A serine in a surface loop, just beyond a pair of acidic residues, marked the site on this bacterial histidine triad (HIT) protein where a nanobody was placed. All structures and binding effects described here were model predictions, and experiments might show otherwise.

Target sequence: MELHPQLAADCHELGRWPEGTLLLHKNAAVRWFILVPDTDATDLLDALPALQQNLLARCTAISKVLKEDLSYPKVNFGAIGNVVPQLHLHVIGRHQNDPCWPAPVWGHLQESREYEAAEVEGLKELFASRHRLLVDR

Starting nanobody, numbered sequentially: QVQLVESGGGLVRTGGSLRLSCAASGSSGRIFLSKWYRQAPGLQREWIATIIGGLLANYASSVEGRFTGSRENEETVYLYLNNLEPEDTAVYYCEVLPLDTDESYWGQGTQVTVSS

Predicted complex (target, then binder):
């Protein structure tokens, strides 16, 4: 399954699971992970129940990284799809001092920051060693 | 065996700044994920910041906008404390979580004292 051009443009690719590709949104002002499932379904709720369960298990792994490793007190989870129809699941670390609290990040994130390459590589290593993400060089 | 040393504490006046250092030695000595805590006299140790590489990834509301992180190299991370207030007085600790083990490593702490 090819990654939609807009997701490729907006994100660093961290690696792959059997269920799909894990992305990191390029704006480092918020810890914003995106799971892109390997499916033709465009809405999560239309996917087969077994796929839904497997995808939620991967999103739970992302949430554990956010809460346990990165110390976020809150995670937002969602799928929108109004502009990019390829199914993609957002898992976002939130705290009361982030740039757009309490609003969702969509349409409310005015601050922009970039990741250093070493930070992206470190996140790949974290997911690879603790959650078995398959990481390309 | 990773050994950690925090340093850079000291006495500063309200509004002052300090640079705390967390330096690793031993084994590989690599620091990627570090967490900072502080403990004021008679209180519980509280988490205040999580740093990925040199990025301040997350922080407690009590330090909002005043602390930043950086990285000198793979063995040393800095936490910059700016606009310090008397309530920031505490012993500051660095915890390093290696990616390949369940064990975390702690330093002995560095004292920060902020005077009026």
């Amino acid at each position: 399954m090819e990654l939609h051009p807009q997701l490729a443009a907006d994100c660093h690719e961290l690696g792959r699971w059997p269920e799909g590709t894990l992305l990191l949104h390029k704006n480092a002002a918020v810890r914003w992970f995106i799971l892109v499932p390997d499916t033709d379904a465009t809405d999560l709720l239309d996917a087969l129940p077994a796929l839904q369960q497997n995808l939620l298990a991967r999103c739970t792994a992302i949430s554990k990284v956010l809460k346990e490793d990165l110390s976020y007190p809150k995670v937002n989870f969602g799928a929108i799809g109004n502009v990019v129809p390829q199914l993609h699941l957002h898992v976002i670390g939130r705290h009361q001092n982030d740039p757009c609290w309490p609003a969702p990040v969509w349409g409310h994130l005015q601050e922009s920051r970039e990741y250093e390459a070493a930070e992206v590589e470190g996140l790949k290593e974290l997911f690879a060693s603790r959650h078995r993400l398959l990481v390309d060089r | 065996q990773v050994q950690l040393v925090e340093s850079g504490g000291g006495l500063v006046r309200t509004g002052g700044s300090l640079r705390l250092s967390c330096a690793a030695s031993g084994s590989s000595g690599r620091i990627f994920l570090s967490k900072w805590y502080r403990q004021a006299p008679g209180l519980q140790r509280e988490w205040i910041a999580t740093i990925i590489g040199g990025l301040l990834a997350n922080y407690a509301s009590s330090v909002e906008g005043r602390f930043t992180g950086s990285r000198e190299n793979e063995e040393t991370v800095y936490l910059y404390l700016n606009n310090l207030e008397p309530e920031d007085t505490a012993v500051y600790y660095c915890e390093v979580l290696p990616l390949d083990t369940d064990e975390s490593y702690w330093g002995q702490g560095t004292q920060v004292t902020v005077s009026s």

That serine, target Ser71, initially met the binder's Trp47, Thr50 and Asn58. CDR2 also reached target Leu70 and Glu119, while CDR1 and CDR3 touched the helix carrying Glu125 and Arg130. Each design was compared with the parent sequence, the best found up to that point.

Given Lys35Arg + Leu97Phe, the binder was predicted to bind worse. In CDR1, Arg35 kept lysine's hydrogen bond to the target's Glu68 backbone and added one to that of Asp69. In CDR3, Phe97 lay against target Leu126 and Arg130, where leucine had only grazed the arginine. CDR2 contacts with target Tyr72 and His95 were lost, however, which may have outweighed these gains.

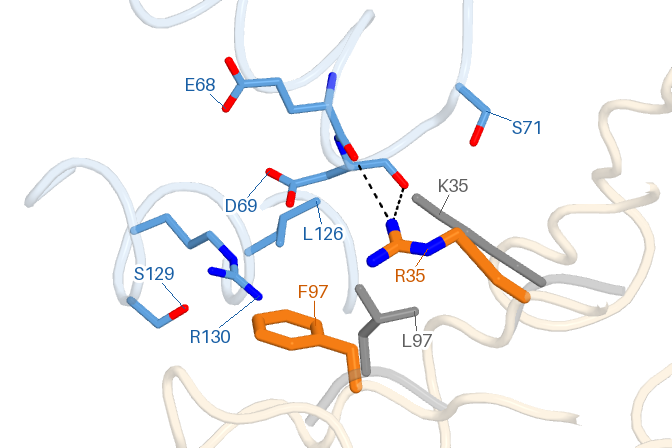
Lys35Arg + Leu97Phe near target Glu68, Asp69, Leu126 and Arg130, with old side chains gray, new ones orange and target residues blue. Only one of the repeated predictions is pictured each time, with dashes for its possible hydrogen bonds; the text counts only contacts that most of the models share.

The computed verdict on Gly53Glu + Leu55Ile + Tyr59Lys, all in CDR2, was little change. Glu53 sat near the similarly charged target Glu125, Ile55 gave up leucine's contact with target Tyr115, and Lys59 left target His95 and Asn97 to approach Arg113. The pose shifted, and new contacts from binder Phe32 and Lys35 perhaps compensated. The parent sequence was retained.

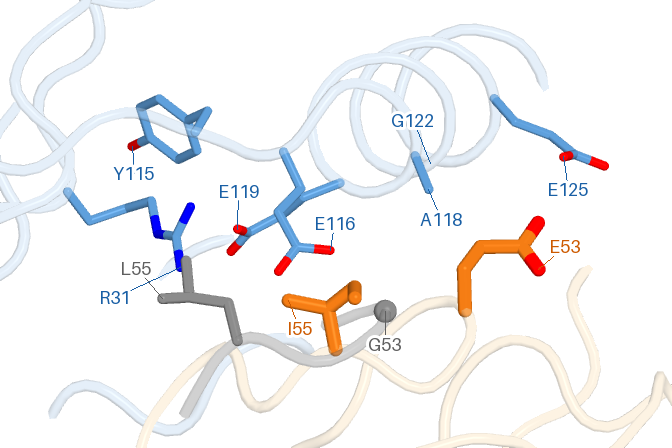
Leu55Ile and Gly53Glu beside target Tyr115, Glu119 and Glu125.

With Gly53Leu + Asn58Tyr + Leu99Val, predicted binding came out far weaker, and no reliable pose emerged. Asn58 had hydrogen-bonded to the target's Ser71 backbone while resting against Tyr72 and His95, a space that tyrosine may have overfilled. Leu99 had covered target Glu125 and Leu126, and its replacement or the added bulk at 53 could also have contributed.

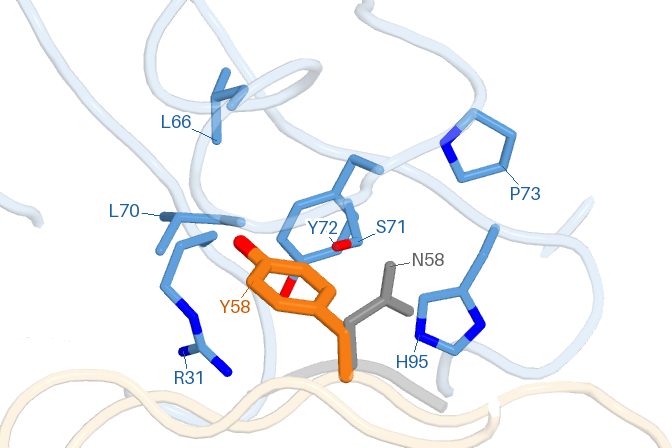
Asn58Tyr, laid onto the parent's pose, among target Ser71, Tyr72 and His95.

Modelled binding dropped sharply given Ile52Pro + Tyr59Arg + Pro98Ile, leaving the placement uncertain. Ile52 had touched target Leu70, Tyr59 had engaged His95 and Asn97, and the Pro98 backbone had bonded to Arg130. Adding a proline to one loop and removing one from another may have reshaped both.

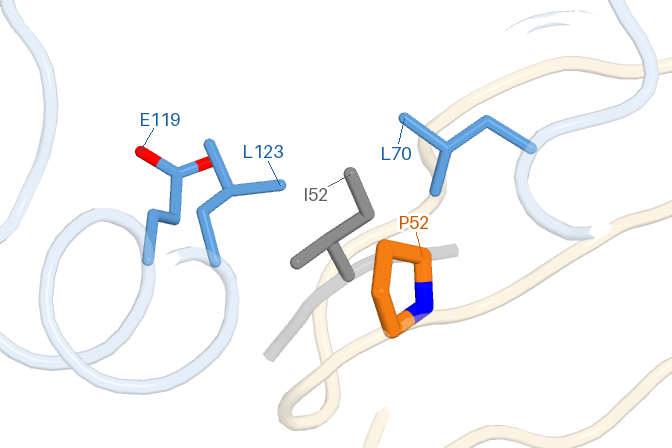
Ile52Pro near target Leu70, Glu119 and Leu123.

Leu33His + Leu55Arg + Leu97Glu made for a worse binder in the prediction. His33 added a hydrogen bond to the target's Asp69 backbone, and Arg55 traded Tyr115 and Glu119 for a salt bridge with Glu116. Glu97 paired with target Arg130 but also neared the acidic Asp69. The binder moved, losing its Arg30 bridge to target Glu125 and its Thr50 contact with Leu70, so the new charge pairs came at a price.

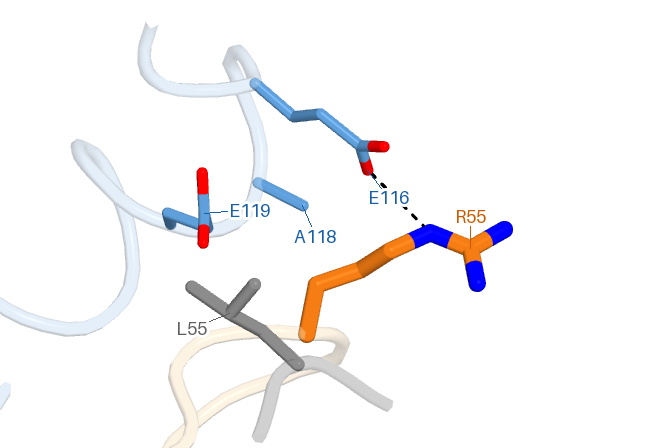
Leu55Arg, with the old binder laid onto the new pose, near target Glu116 and Glu119.

Given Phe32Ser + Leu97Val + Pro98Leu, the binder was expected to bind far worse, and it found no convincing position. Phe32 in CDR1 had lain over target Glu119 and Gly122. Glycine leaves a flat patch on a helix that small, polar serine probably covered poorly, although the CDR3 mutations beside target Arg130 might equally have been responsible.

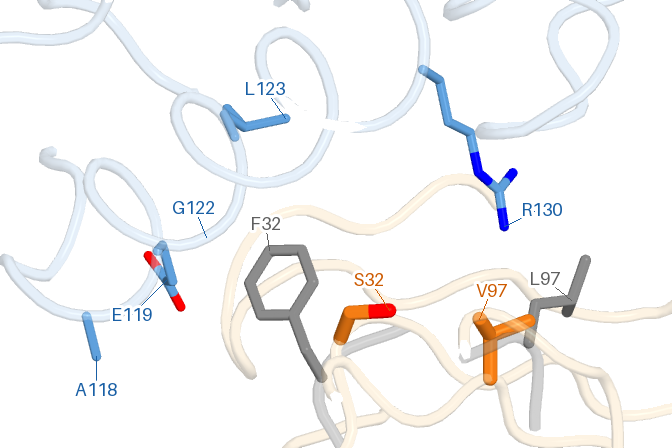
Phe32Ser and Leu97Val, laid onto the parent's pose, near target Glu119, Gly122 and Arg130.

The predicted verdict on Ala57Leu + Asn58Tyr was much worse binding, with no dependable pose. The Ala57 backbone had bonded to target Arg31 and Tyr72, holding this part of CDR2 close to the surface. Two larger side chains there plausibly prevented that approach.

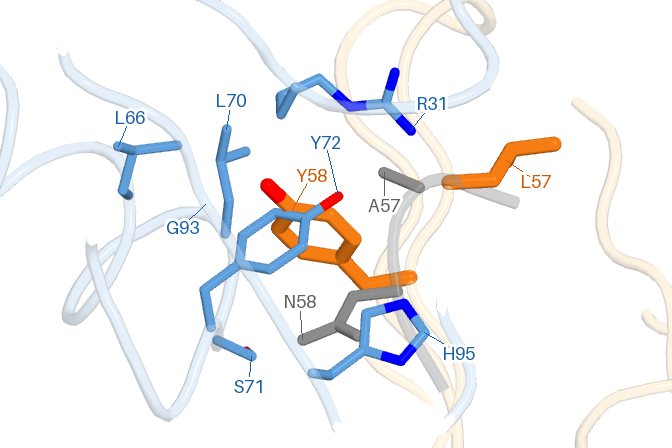
Asn58Tyr and Ala57Leu, laid onto the parent's pose, near target Arg31, Ser71, Tyr72 and His95.

With Ala57Lys + Asn58Arg + Leu99Lys, computed binding came out far weaker and the complex was poorly defined. Long, positive side chains replaced the compact pair beside target Arg31 and Tyr72, suggesting crowding and perhaps repulsion. The part played by Lys99 could not be separated out.

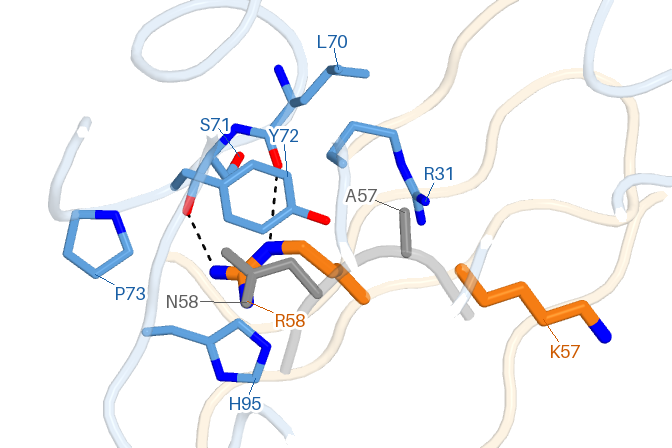
Asn58Arg and Ala57Lys near target Arg31, Tyr72 and His95.

Predicted binding fell steeply given Arg30Ser + Lys35His, and no trustworthy arrangement remained. Serine could not reproduce the Arg30 salt bridge to target Glu125, and histidine was probably too short to reach the Glu68 backbone as lysine had.

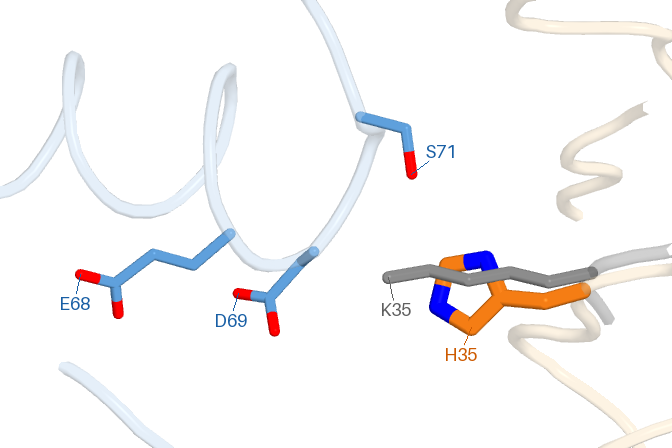
Lys35His near target Glu68, Asp69 and Ser71.

Arg30Lys + Lys35Phe + Gly54Phe made for a worse binder in the model. Lys30 held no lasting contact, and Phe54 only brushed target Ala118 and Glu119. Phe35 rested against target Asp69 but could not donate lysine's hydrogen bond, a likely disadvantage at this acidic edge.

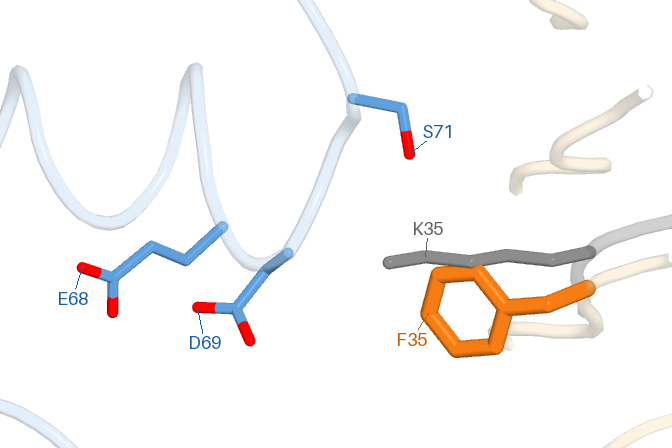
Lys35Phe beside target Glu68, Asp69 and Ser71.

Given Leu33Ile + Ile52Leu, the binder was predicted to bind better, and this design became the parent sequence. Ile33 kept its contact with target Asp69 and added Leu70, while Leu52 extended from target Leu70 to Leu123. Neither size nor charge changed, so the altered branching presumably fitted these hydrophobic residues more closely.

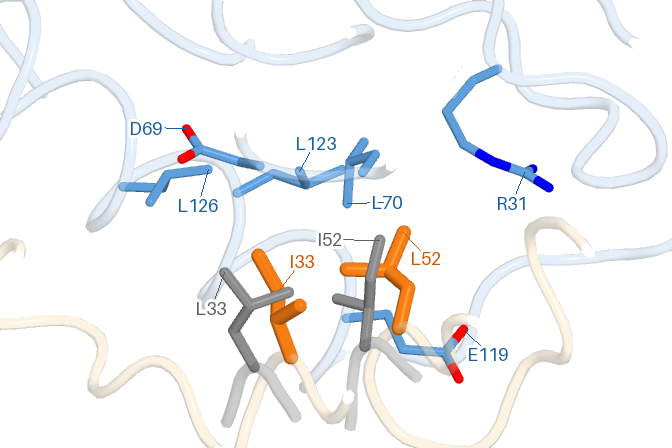
Ile52Leu and Leu33Ile among target Asp69, Leu70 and Leu123.

The computed verdict on Gly54Lys + Leu55Ser + Leu99Arg was improved binding, and all three were carried forward. Arg99 lay along target Glu125 as leucine had, losing a backbone bond to Ser129 but adding a salt bridge. Ser55 exchanged contacts with target Arg113 and Tyr115 for a hydrogen bond to Glu119, whereas Lys54 lost glycine's backbone bond to that glutamate. As the pose shifted, binder Arg30 released Glu125, so Arg99 seemed to have taken over its role.

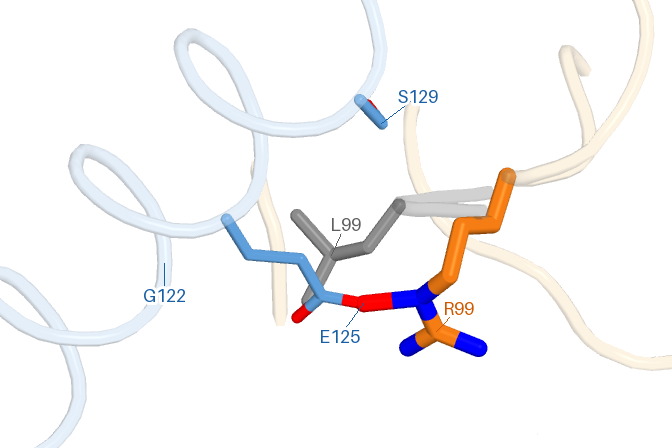
Leu99Arg near target Gly122, Glu125 and Ser129.

With Ile33Leu + Asn58Gln, predicted binding came out weaker than for the parent sequence. Leu33 touched target Asp69 just as isoleucine had. Gln58 sat against target Ser71, Tyr72 and His95 but lacked asparagine's hydrogen bonds to His95 and to the Leu70 and Ser71 backbone, a possible source of the decline.

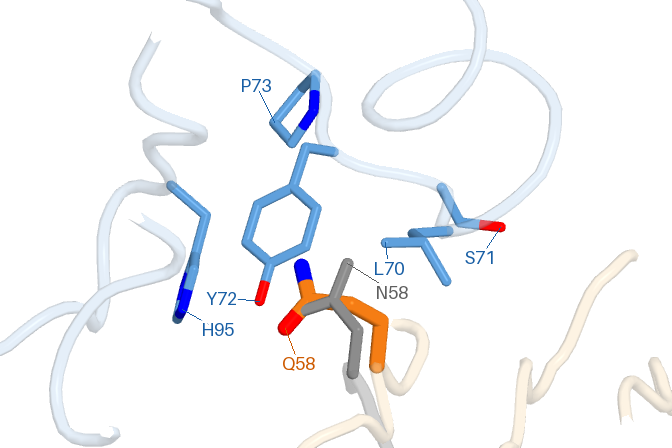
Asn58Gln among target Leu70, Ser71, Tyr72 and His95.

Modelled binding rose given Phe32Leu + Asn58Gln + Ser104Asp, which became the parent sequence. Leu32 covered target Gly122 and Leu126, where phenylalanine had covered Glu125 and Leu126. Asp104 gave a previously unengaged CDR3 position a salt bridge with target Arg130. This time Gln58 preserved the hydrogen bond to target His95, though binder Leu52 lost several hydrophobic contacts. Having appeared in both a weaker and a stronger design, glutamine could be called only tolerated.

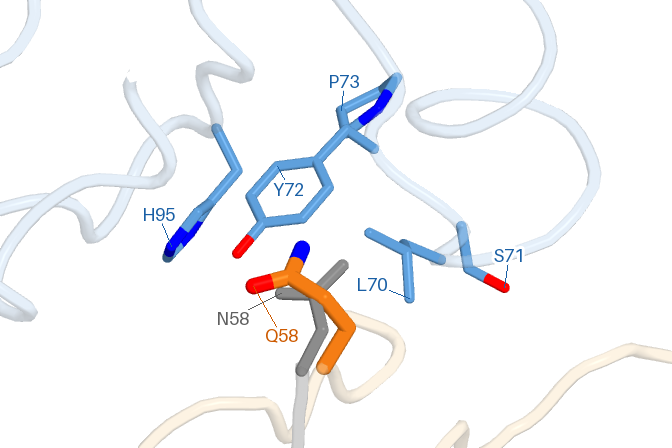
Asn58Gln beside target Ser71, Tyr72 and His95.

Ser28Asn + Arg30Asn + Ile33Leu made for an essentially unchanged binder in the prediction, and the parent sequence stood. Positions 28 and 30 had no persistent contact before or after, consistent with Arg30 having become dispensable. Leu33 touched target Asp69 in place of Leu126, and small gains and losses elsewhere apparently balanced.

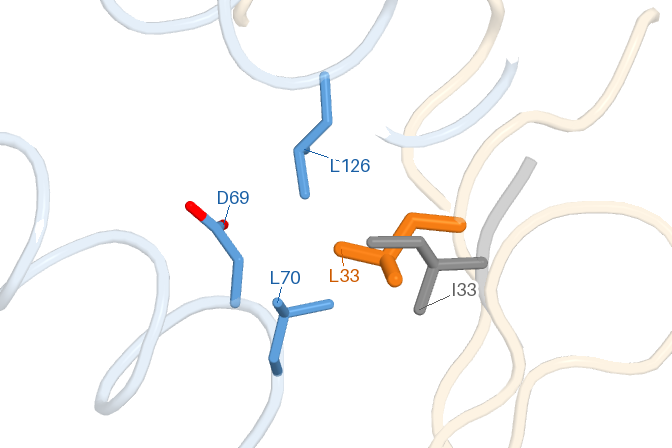
Ile33Leu near target Asp69, Leu70 and Leu126.

The best design overall therefore combined Phe32Leu + Leu33Ile + Ile52Leu + Gly54Lys + Leu55Ser + Asn58Gln + Leu99Arg + Ser104Asp. It was predicted to bind far better than the starting nanobody, with a confidently modelled interface.

Final sequence: QVQLVESGGGLVRTGGSLRLSCAASGSSGRILISKWYRQAPGLQREWIATILGKSLAQYASSVEGRFTGSRENEETVYLYLNNLEPEDTAVYYCEVLPRDTDEDYWGQGTQVTVSS

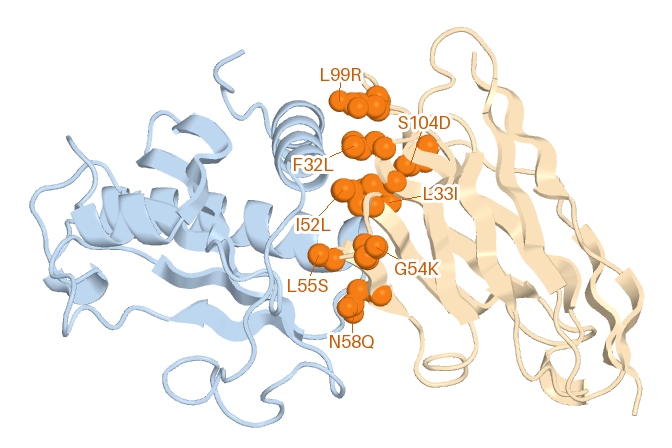
The whole final complex, with the target pale blue, the binder pale orange and side chains differing from the start as orange spheres.

The predictions favored a hydrophobic center bordered by matched polar groups. Aliphatic side chains at binder positions 32, 33, 52 and 56 covered target Gly122, Leu123 and Leu126. Around them, the target's Glu125 suited arginine at 99, Arg130 suited aspartates at 102 and 104, and Glu119 accepted a hydrogen bond from serine at 55. Across the site, Lys35 met the target's Glu68 and Asp69, Trp47 and Thr50 held Ser71, and an amide at 58 fitted against Tyr72 and His95.

The predictions disfavored designs that enlarged 57, placed tyrosine or arginine at 58, replaced Lys35 or Pro98, or put proline at 52. Since these mutations always came with others, each was a caution rather than an isolated effect. Extra salt bridges did not ensure better predicted binding, and the favored designs kept CDR2 close against the target's Ser71 loop.